Researcher: The target is a bacterial coiled-coil domain-containing protein, or possibly one domain of it. Its sequence is: MSEKEAYEKKLQAQLDEWNSEIDKLKAKADKAEADAQLEYYQQIDALREKQEKSNQKLDELKSASDDAWKDLKTGIDSALDSLGRSLESAKSRFK

The starting binder is a nanobody, numbered sequentially along its chain: EVQLVESGGGLVQTGGSLRLSCTASGSLLRFILIGWYRQVPGTQYELVAGIVGRYVIIYEDSVKGRFTISRDNAKNTLYLQMNSLKPEDTGMYYCAGEDRATGETSWGQGTQVTVSS

Predicted starting complex, target first:
Amino acid sequence: MSEKEAYEKKLQAQLDEWNSEIDKLKAKADKAEADAQLEYYQQIDALREKQEKSNQKLDELKSASDDAWKDLKTGIDSALDSLGRSLESAKSRFK
Amino acid sequence: EVQLVESGGGLVQTGGSLRLSCTASGSLLRFILIGWYRQVPGTQYELVAGIVGRYVIIYEDSVKGRFTISRDNAKNTLYLQMNSLKPEDTGMYYCAGEDRATGETSWGQGTQVTVSS
């Protein structure tokens, strides 16, 4: 397994785990009090927008050549850090 | 003010399918929540299916797996595909959207869905 493939699999596994956590937040929102539900759905919508952007960066990585892919790392790491921090913030706000 | 016009209702047998359409006079993206509501005679309106923002879809439990909400932003049209229809799905179906800027809800005039046994 190349260094690039190892990095791709790590990112995919992280995004898959976060997708499951976002789905859990959606389930909590579905059961929340009516006056809080719309706000929770809006937060989930924002998380899913960041998730879509992170998926796009993973697609760019998969298309990159073996000798150019490291140029993408900083942007990918930044996007995943942003999504991860936003997810942790949302988890602390959802009851 | 955005106008909403529903179509696609009718009479169908149990197990049948219908597709409702809701055409808006402006962009559907102005709504923080746009969806389909139904009213069973003598009851309150209930949200059947809705879209919040761009990425969050919600369904009432009784329709999950049978109904699919979708939209075509280029046509300013919201859809509800209703499969495996049951007599308890009978009612007046309304398209409605909550404006993200004003908080006011725009309602269509409704389309009747009747499911015979």
């Amino acid at each position: 397994m190349s260094e690039k493939e190892a990095y791709e699999k790590k990112l995919q596994a992280q995004l898959d785990e976060w997708n499951s956590e976002i789905d859990k937040l959606k389930a909590k929102a579905d059961k929340a009090e009516a006056d809080a539900q719309l706000e929770y759905y809006q937060q989930i919508d924002a998380l899913r927008e960041k998730q879509e952007k992170s998926n796009q960066k993973l697609d760019e990585l998969k298309s990159a050549s073996d000798d150019a892919w490291k140029d993408l790392k900083t942007g990918i790491d930044s996007a995943l850090d942003s999504l991860g921090r936003s997810l942790e913030s949302a988890k602390s706000r959802f009851k | 003010e955005v106008q909403l016009v529903e179509s696609g209702g009718g009479l169908v047998q149990t197990g049948g399918s219908l597709r409702l359409s809701c055409t808006a006079s402006g962009s559907l993206l102005r709504f923080i929540l746009i969806g389909w509501y139904r009213q069973v005679p003598g009851t309150q309106y209930e949200l059947v299916a809705g879209i919040v923002g761009r990425y969050v879809i919600i369904y009432e439990d009784s329709v999950k797996g049978r109904f699919t909400i979708s939209r075509d932003n280029a046509k300013n049209t919201l859809y509800l595909q209703m499969n495996s229809l049951k007599p308890e799905d009978t009612g007046m179906y309304y398209c409605a959207g909550e404006d993200r800027a004003t908080g006011e809800t725009s309602w269509g005039q409704g389309t009747q869905v009747t499911v015979s046994s």

Where does it sit?

Modeller: On a helical surface where the target's Leu38, Tyr41 and Ile44 lie among polar and charged residues: Lys26, Gln42, Asp45, Arg48 and Glu49. The binder meets them mainly through CDR2. All structures and effects here are computational predictions, assessed at the interface, and none is measured.

Researcher: What do asparagine in place of Tyr55 and glutamate in place of Ile58, both in CDR2, do to binding?

Modeller: Predicted binding becomes much weaker. Tyr55 lies against target Arg48 and Glu49, its backbone hydrogen-bonding to Asp45 and Arg48, while Ile58 rests on target Tyr41. The mutant has no reliable pose, perhaps because both replacements offer less nonpolar surface.

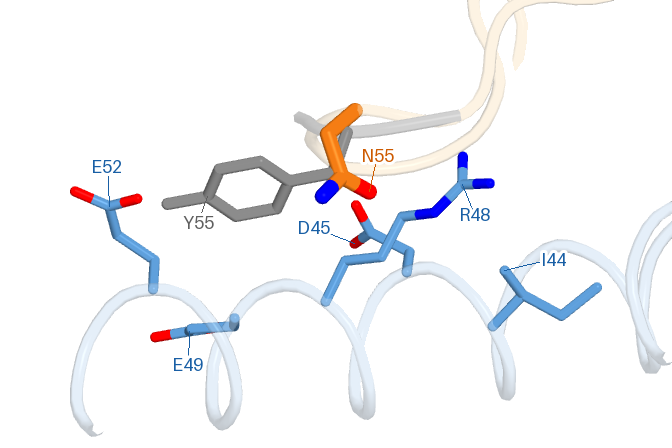
Asparagine in place of Tyr55, overlaid on the earlier pose near target Arg48 and Glu49, with the old side chain gray, the new orange and target residues blue. Here and below, any dashes link polar atoms that lie close in one sampled model; a bond that most other predictions lack is treated as absent in the text.

Researcher: Would I regret ordering isoleucine in place of Gly53 with proline in place of Val56?

Modeller: Probably; modelled binding gets far worse, with no dependable pose. Gly53 grazes target Asp45, and Val56 nestles among target Lys26, Tyr41, Ile44 and Asp45. Isoleucine may crowd the interface, and proline may distort the loop.

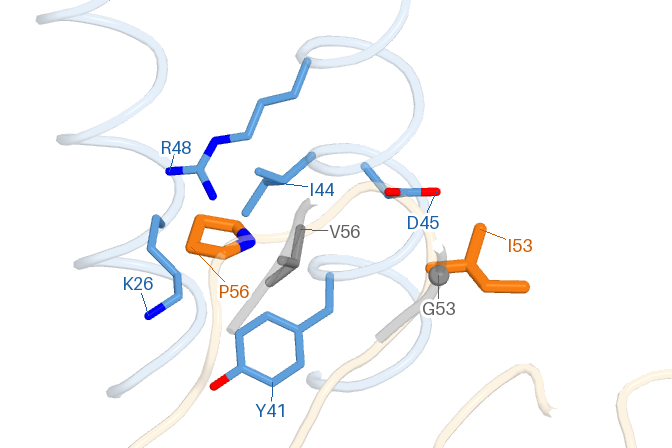
Isoleucine at 53 and proline at 56, overlaid on the earlier pose near target Tyr41, Ile44 and Asp45.

Researcher: Do leucine in place of Ile32, in CDR1, and arginine in place of Ile57 affect binding at all?

Modeller: Yes, they greatly weaken it in the prediction, leaving the pose uncertain. Ile32 touches target Gln42, and the backbone of Ile57 hydrogen-bonds to target Lys26. Arginine might repel that lysine, though leucine's different shape could also matter.

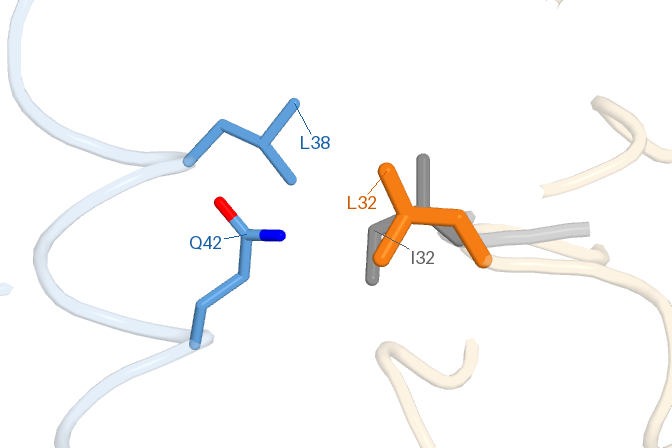
Leucine in place of Ile32, beside target Leu38 and Gln42.

Researcher: Do isoleucine in place of Val52 and arginine in place of Glu98, in CDR3, help or hurt?

Modeller: They are predicted to help, and this becomes the current lead. Ile52 covers target Leu38, Tyr41 and Gln42 as valine does, and Arg98 only brushes Leu38, like glutamate. The contacts don't explain the gain or show which mutation supplies it.

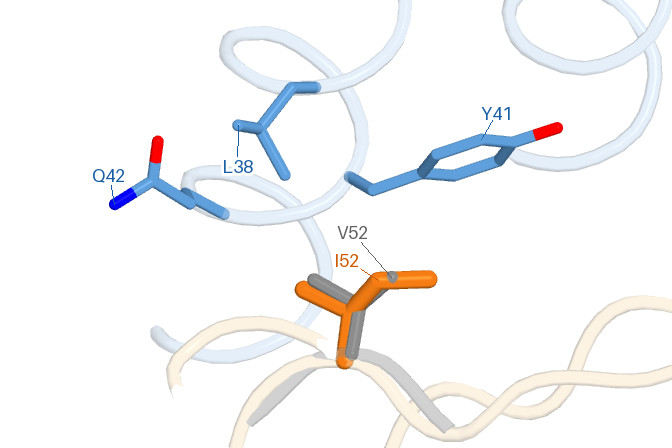
Isoleucine in place of Val52, beside target Leu38, Tyr41 and Gln42.

Researcher: Weaker or stronger: isoleucine in place of Arg30 with histidine in place of Tyr55?

Modeller: Neither; predicted binding is about the same, so the lead stays. Position 30, in CDR1, makes no lasting contact either way. His55 keeps the backbone bonds, loses the lead's contact with target Glu52 and adds a hydrogen bond to target Glu49, which also forms a salt bridge with binder Arg54. A smaller ring apparently serves.

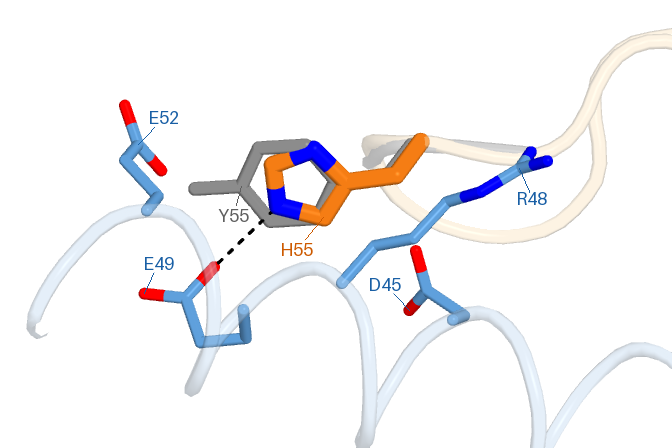
Histidine in place of Tyr55, beside target Arg48, Glu49 and Glu52.

Researcher: What follows from phenylalanine in place of Tyr55 and threonine in place of Ile58?

Modeller: Little change in computed binding, and neither is kept. Phe55 retains tyrosine's contacts, so the hydroxyl seems dispensable. Thr58, branched like isoleucine, still rests on target Tyr41 and adds a hydrogen bond to it. Binder Arg54 also pairs with target Glu52, and Arg98 settles against Leu38, without net benefit.

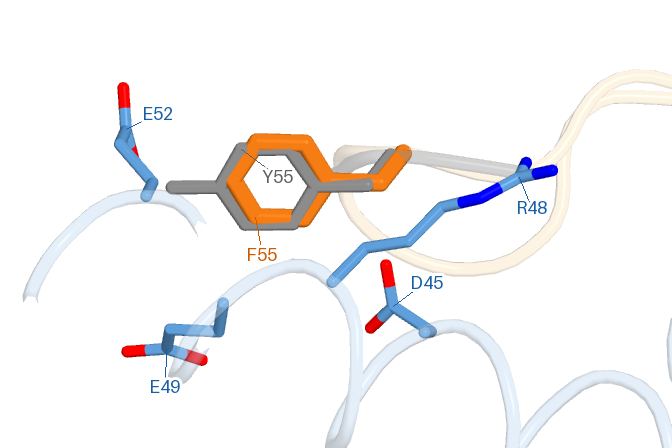
Phenylalanine in place of Tyr55, beside target Arg48, Glu49 and Glu52.

Researcher: Would asparagine in place of Ile52 with arginine in place of Gly53 be a regrettable order?

Modeller: Probably; predicted binding falls sharply, and no convincing pose emerges. Asparagine puts a polar amide where isoleucine covers target Leu38 and Tyr41. Arginine could in principle pair with target Asp45, but may not fit in glycine's space.

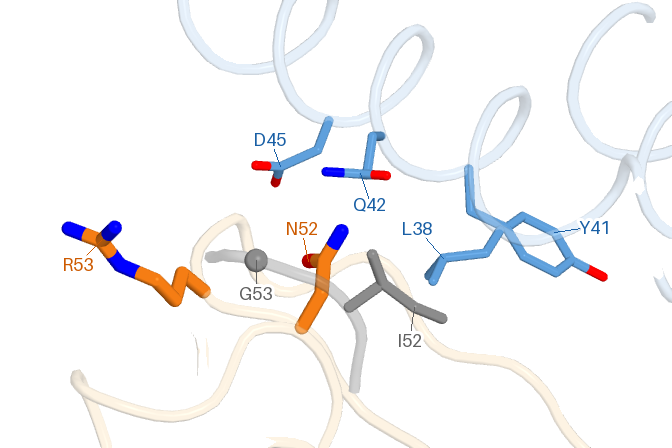
Asparagine at 52 and arginine at 53, overlaid on the earlier pose near target Leu38, Tyr41 and Asp45.

Researcher: Does asparagine in place of Ile52 do anything alongside glutamine in place of Ile57?

Modeller: Yes, modelled binding is far weaker, again without a trustworthy pose. The recurring asparagine suggests that the target's Leu38 and Tyr41 need a nonpolar partner, although glutamine could be disturbing the backbone bond to Lys26.

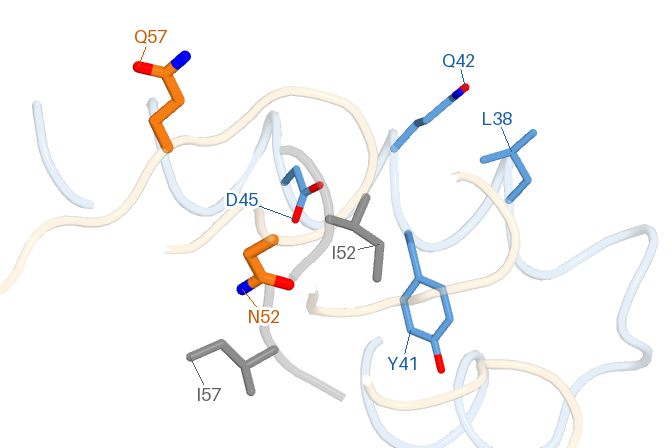
Asparagine at 52 and glutamine at 57, with target Leu38, Tyr41 and Gln42.

Researcher: Help or hurt: isoleucine in place of Val56 with methionine in place of Ile58?

Modeller: They hurt badly in the prediction, and the pose becomes unreliable. Both old residues lean on target Tyr41, and both replacements remain hydrophobic, so shape is the likelier problem. Isoleucine may overfill valine's niche, or flexible methionine may fit poorly.

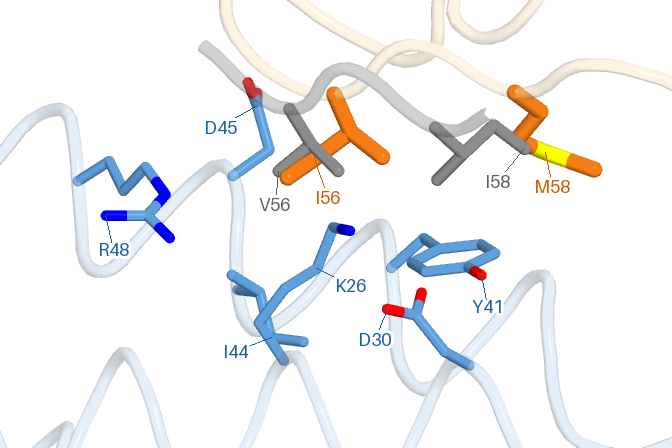
Isoleucine at 56 and methionine at 58, with target Lys26, Tyr41 and Ile44.

Researcher: Is the binder weaker or stronger with valine in place of both Ile32 and Ile52?

Modeller: Stronger, as predicted, making this the current lead, with Arg98 carried along. Restored Val52 keeps the same partners, while Val32 touches target Leu38 as well as Gln42. Shorter side chains may let the loops sit closer, but the mutations' shares can't be separated.

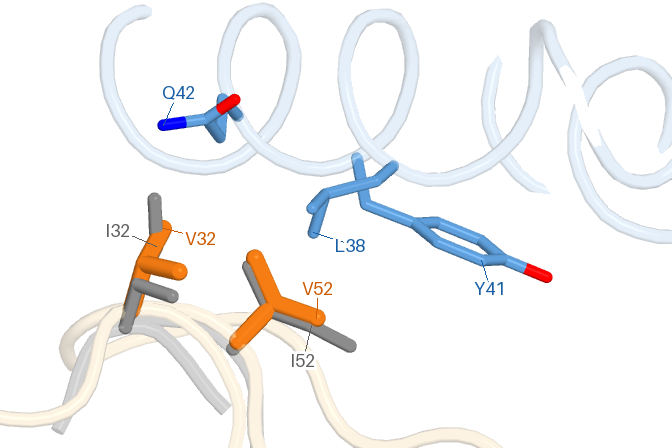
Valine in place of Ile32 and Ile52, beside target Leu38, Tyr41 and Gln42.

Researcher: What consequence do histidine in place of Tyr55 and arginine in place of Ala101 have?

Modeller: Essentially none for predicted binding, so the lead stands. His55 again keeps the backbone bonds, and it and binder Arg54 gain polar links to target Glu49. Position 101, in CDR3, has no steady contact as either residue.

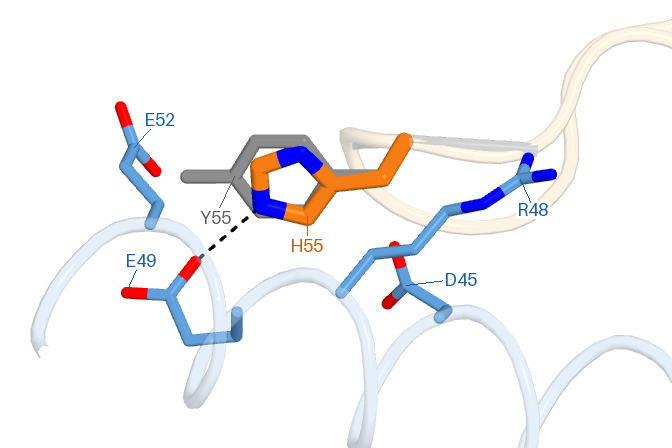
Histidine in place of Tyr55, beside target Asp45, Arg48 and Glu49.

Researcher: Would I regret leucine in place of both Val56 and Ile57?

Modeller: Probably; computed binding is much worse. Leu56 keeps valine's neighbours and gains a backbone bond to target Asp45. However, Leu57 loses the backbone bond to target Lys26, and Tyr55 loses its own to Arg48. Extra bulk at 56 may be displacing the loop.

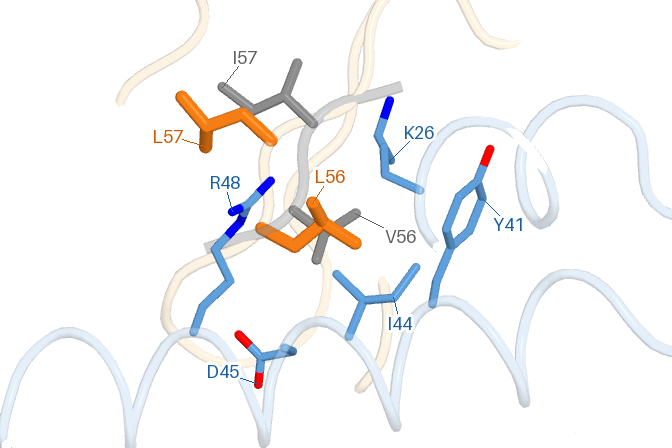
Leucine at 56 and 57, with target Lys26, Tyr41, Ile44 and Asp45.

Researcher: Do tyrosine in place of Arg54 and glutamate in place of Tyr55 change binding?

Modeller: Yes, it is predicted to weaken greatly, with no credible pose. Both old residues bond to target Asp45 through their backbones. Removing a positive charge and adding a negative one plausibly suits the target's acidic Asp45 and Glu49 poorly, and the ring at 55 is gone too.

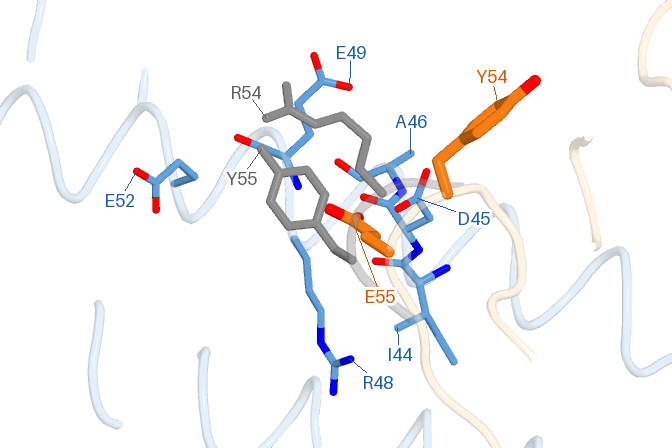
Tyrosine at 54 and glutamate at 55, overlaid on the earlier pose near target Asp45, Arg48 and Glu49.

Researcher: Do leucine in place of Tyr55 and tyrosine in place of Ile58 help or hurt?

Modeller: They hurt modelled binding severely, and the pose is unresolved. Leucine lacks a flat face to lay against target Arg48, and tyrosine may be too large for isoleucine's spot on target Tyr41.

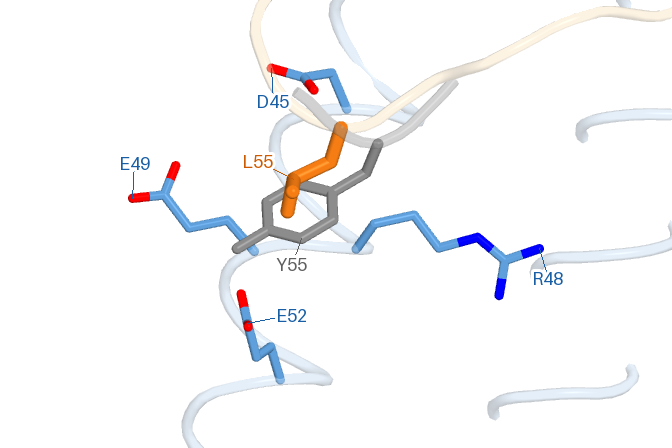
Leucine in place of Tyr55, near target Arg48 and Glu49.

Researcher: Weaker or stronger with histidine in place of Tyr55 and leucine in place of Ile57?

Modeller: Neither; predicted binding roughly matches the lead, which stays. His55 and Arg54 again engage target Glu49, and Leu57 keeps the backbone bond to target Lys26. Since Leu57 is tolerated here, Leu56 looks the likelier cause of the double-leucine loss.

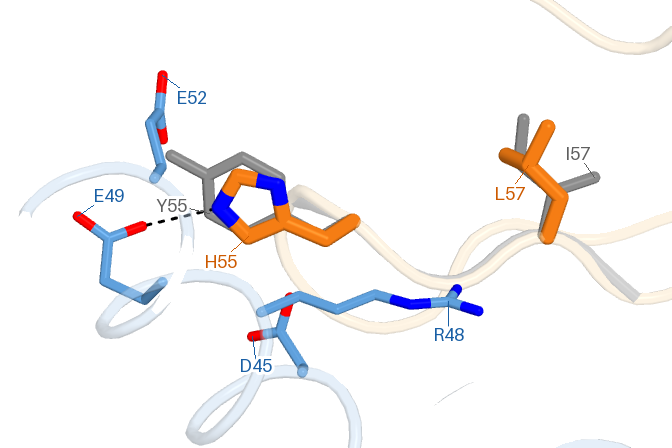
Histidine at 55 and leucine at 57, with target Asp45, Arg48 and Glu49.

Researcher: What happens with methionine in place of Tyr55 and leucine in place of Ile58?

Modeller: Predicted binding becomes much weaker. Met55 touches target Arg48, Glu49 and Glu52 but loses the backbone bond to Arg48. Leu58 stays on target Tyr41, yet binder Val56 and Ile57 lose their hold on Lys26. The loop seems to shift, through either mutation or both.

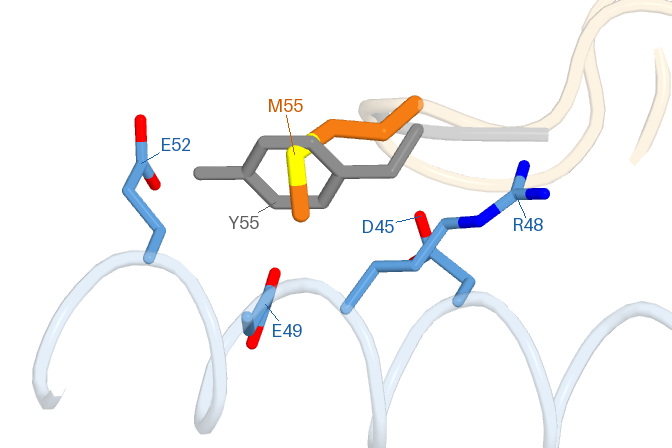
Methionine in place of Tyr55, beside target Arg48, Glu49 and Glu52.

Researcher: Would I regret ordering lysine in place of Tyr55 with phenylalanine in place of Arg98?

Modeller: Probably; expected binding drops steeply, without a reliable pose. Lysine replaces the ring with a positive charge beside target Arg48. In the current lead, Arg98 lies against target Leu38, and rigid phenylalanine may not reproduce that fit.

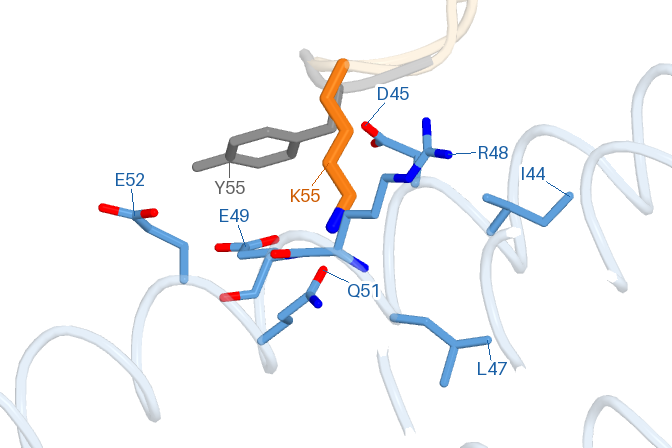
Lysine in place of Tyr55, overlaid on the earlier pose near target Arg48, Glu49 and Glu52.

Researcher: Do isoleucine in place of Val32 and serine in place of Gly53 do anything?

Modeller: Yes, they weaken predicted binding greatly. Ile32 keeps target Gln42 but loses Leu38. Ser53 presses against target Asp45 and hydrogen-bonds to it, which doesn't rescue the mutant. Earlier leads tolerate Ile32, so I suspect that even a small side chain at 53 is costly.

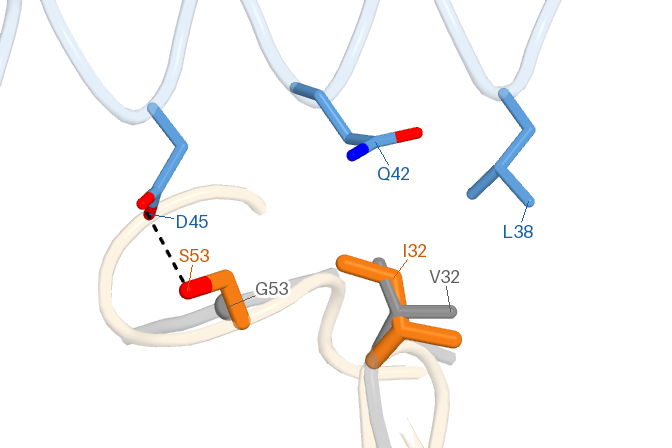
Isoleucine at 32 and serine at 53, with target Leu38, Gln42 and Asp45.

Researcher: Help or hurt: asparagine in place of Tyr55 with glutamine in place of Ile58?

Modeller: They hurt predicted binding heavily, leaving no dependable pose. Amides probably replace neither the ring against target Arg48 nor the branched side chain on target Tyr41.

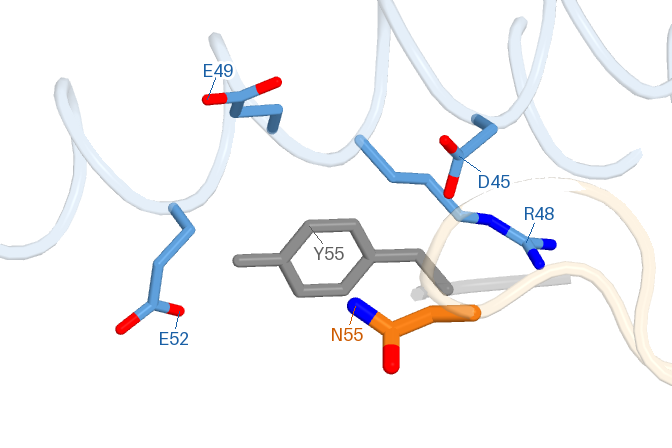
Asparagine in place of Tyr55, overlaid on the earlier pose near target Asp45, Arg48 and Glu49.

Researcher: Which design comes out best overall?

Modeller: The one differing from the start by valine in place of Ile32 and arginine in place of Glu98. Its modelled interface is confident, and its predicted binding is far better than the start's: EVQLVESGGGLVQTGGSLRLSCTASGSLLRFVLIGWYRQVPGTQYELVAGIVGRYVIIYEDSVKGRFTISRDNAKNTLYLQMNSLKPEDTGMYYCAGRDRATGETSWGQGTQVTVSS

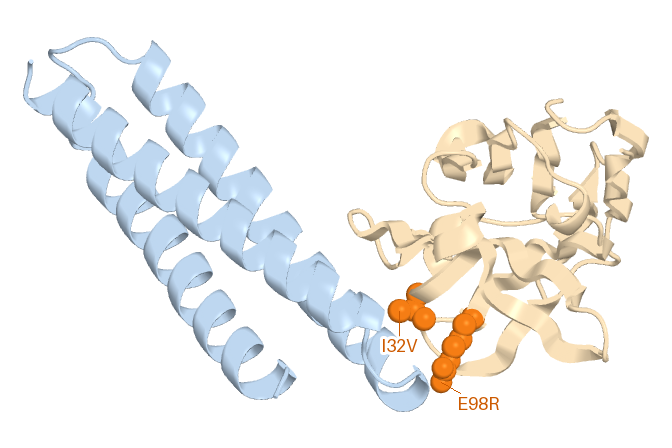
The final complex, with the target pale blue, the binder pale orange and the changed side chains as orange spheres.

Researcher: So what does this target want from a binder?

Modeller: The predictions favor a close-fitting CDR2, with backbone bonds from Arg54, Tyr55 and Ile57 to the target's Asp45, Arg48 and Lys26. They favor glycine at 53, valine at 56, valine or isoleucine at 52, and an aromatic ring at 55, whether tyrosine, phenylalanine or histidine. Position 58 suits isoleucine or threonine against target Tyr41, and 57 accepts leucine. Val32 and Arg98 flank target Leu38 in the best design.

Because the mutations come in pairs, individual blame is uncertain. Still, the predictions argue against any side chain at 53, extra bulk or proline at 56, asparagine at 52, long polar residues at 57, and losing the ring at 55. Added hydrogen bonds and salt bridges bring no evident gain here, and preserving the loop's fit seems to matter more.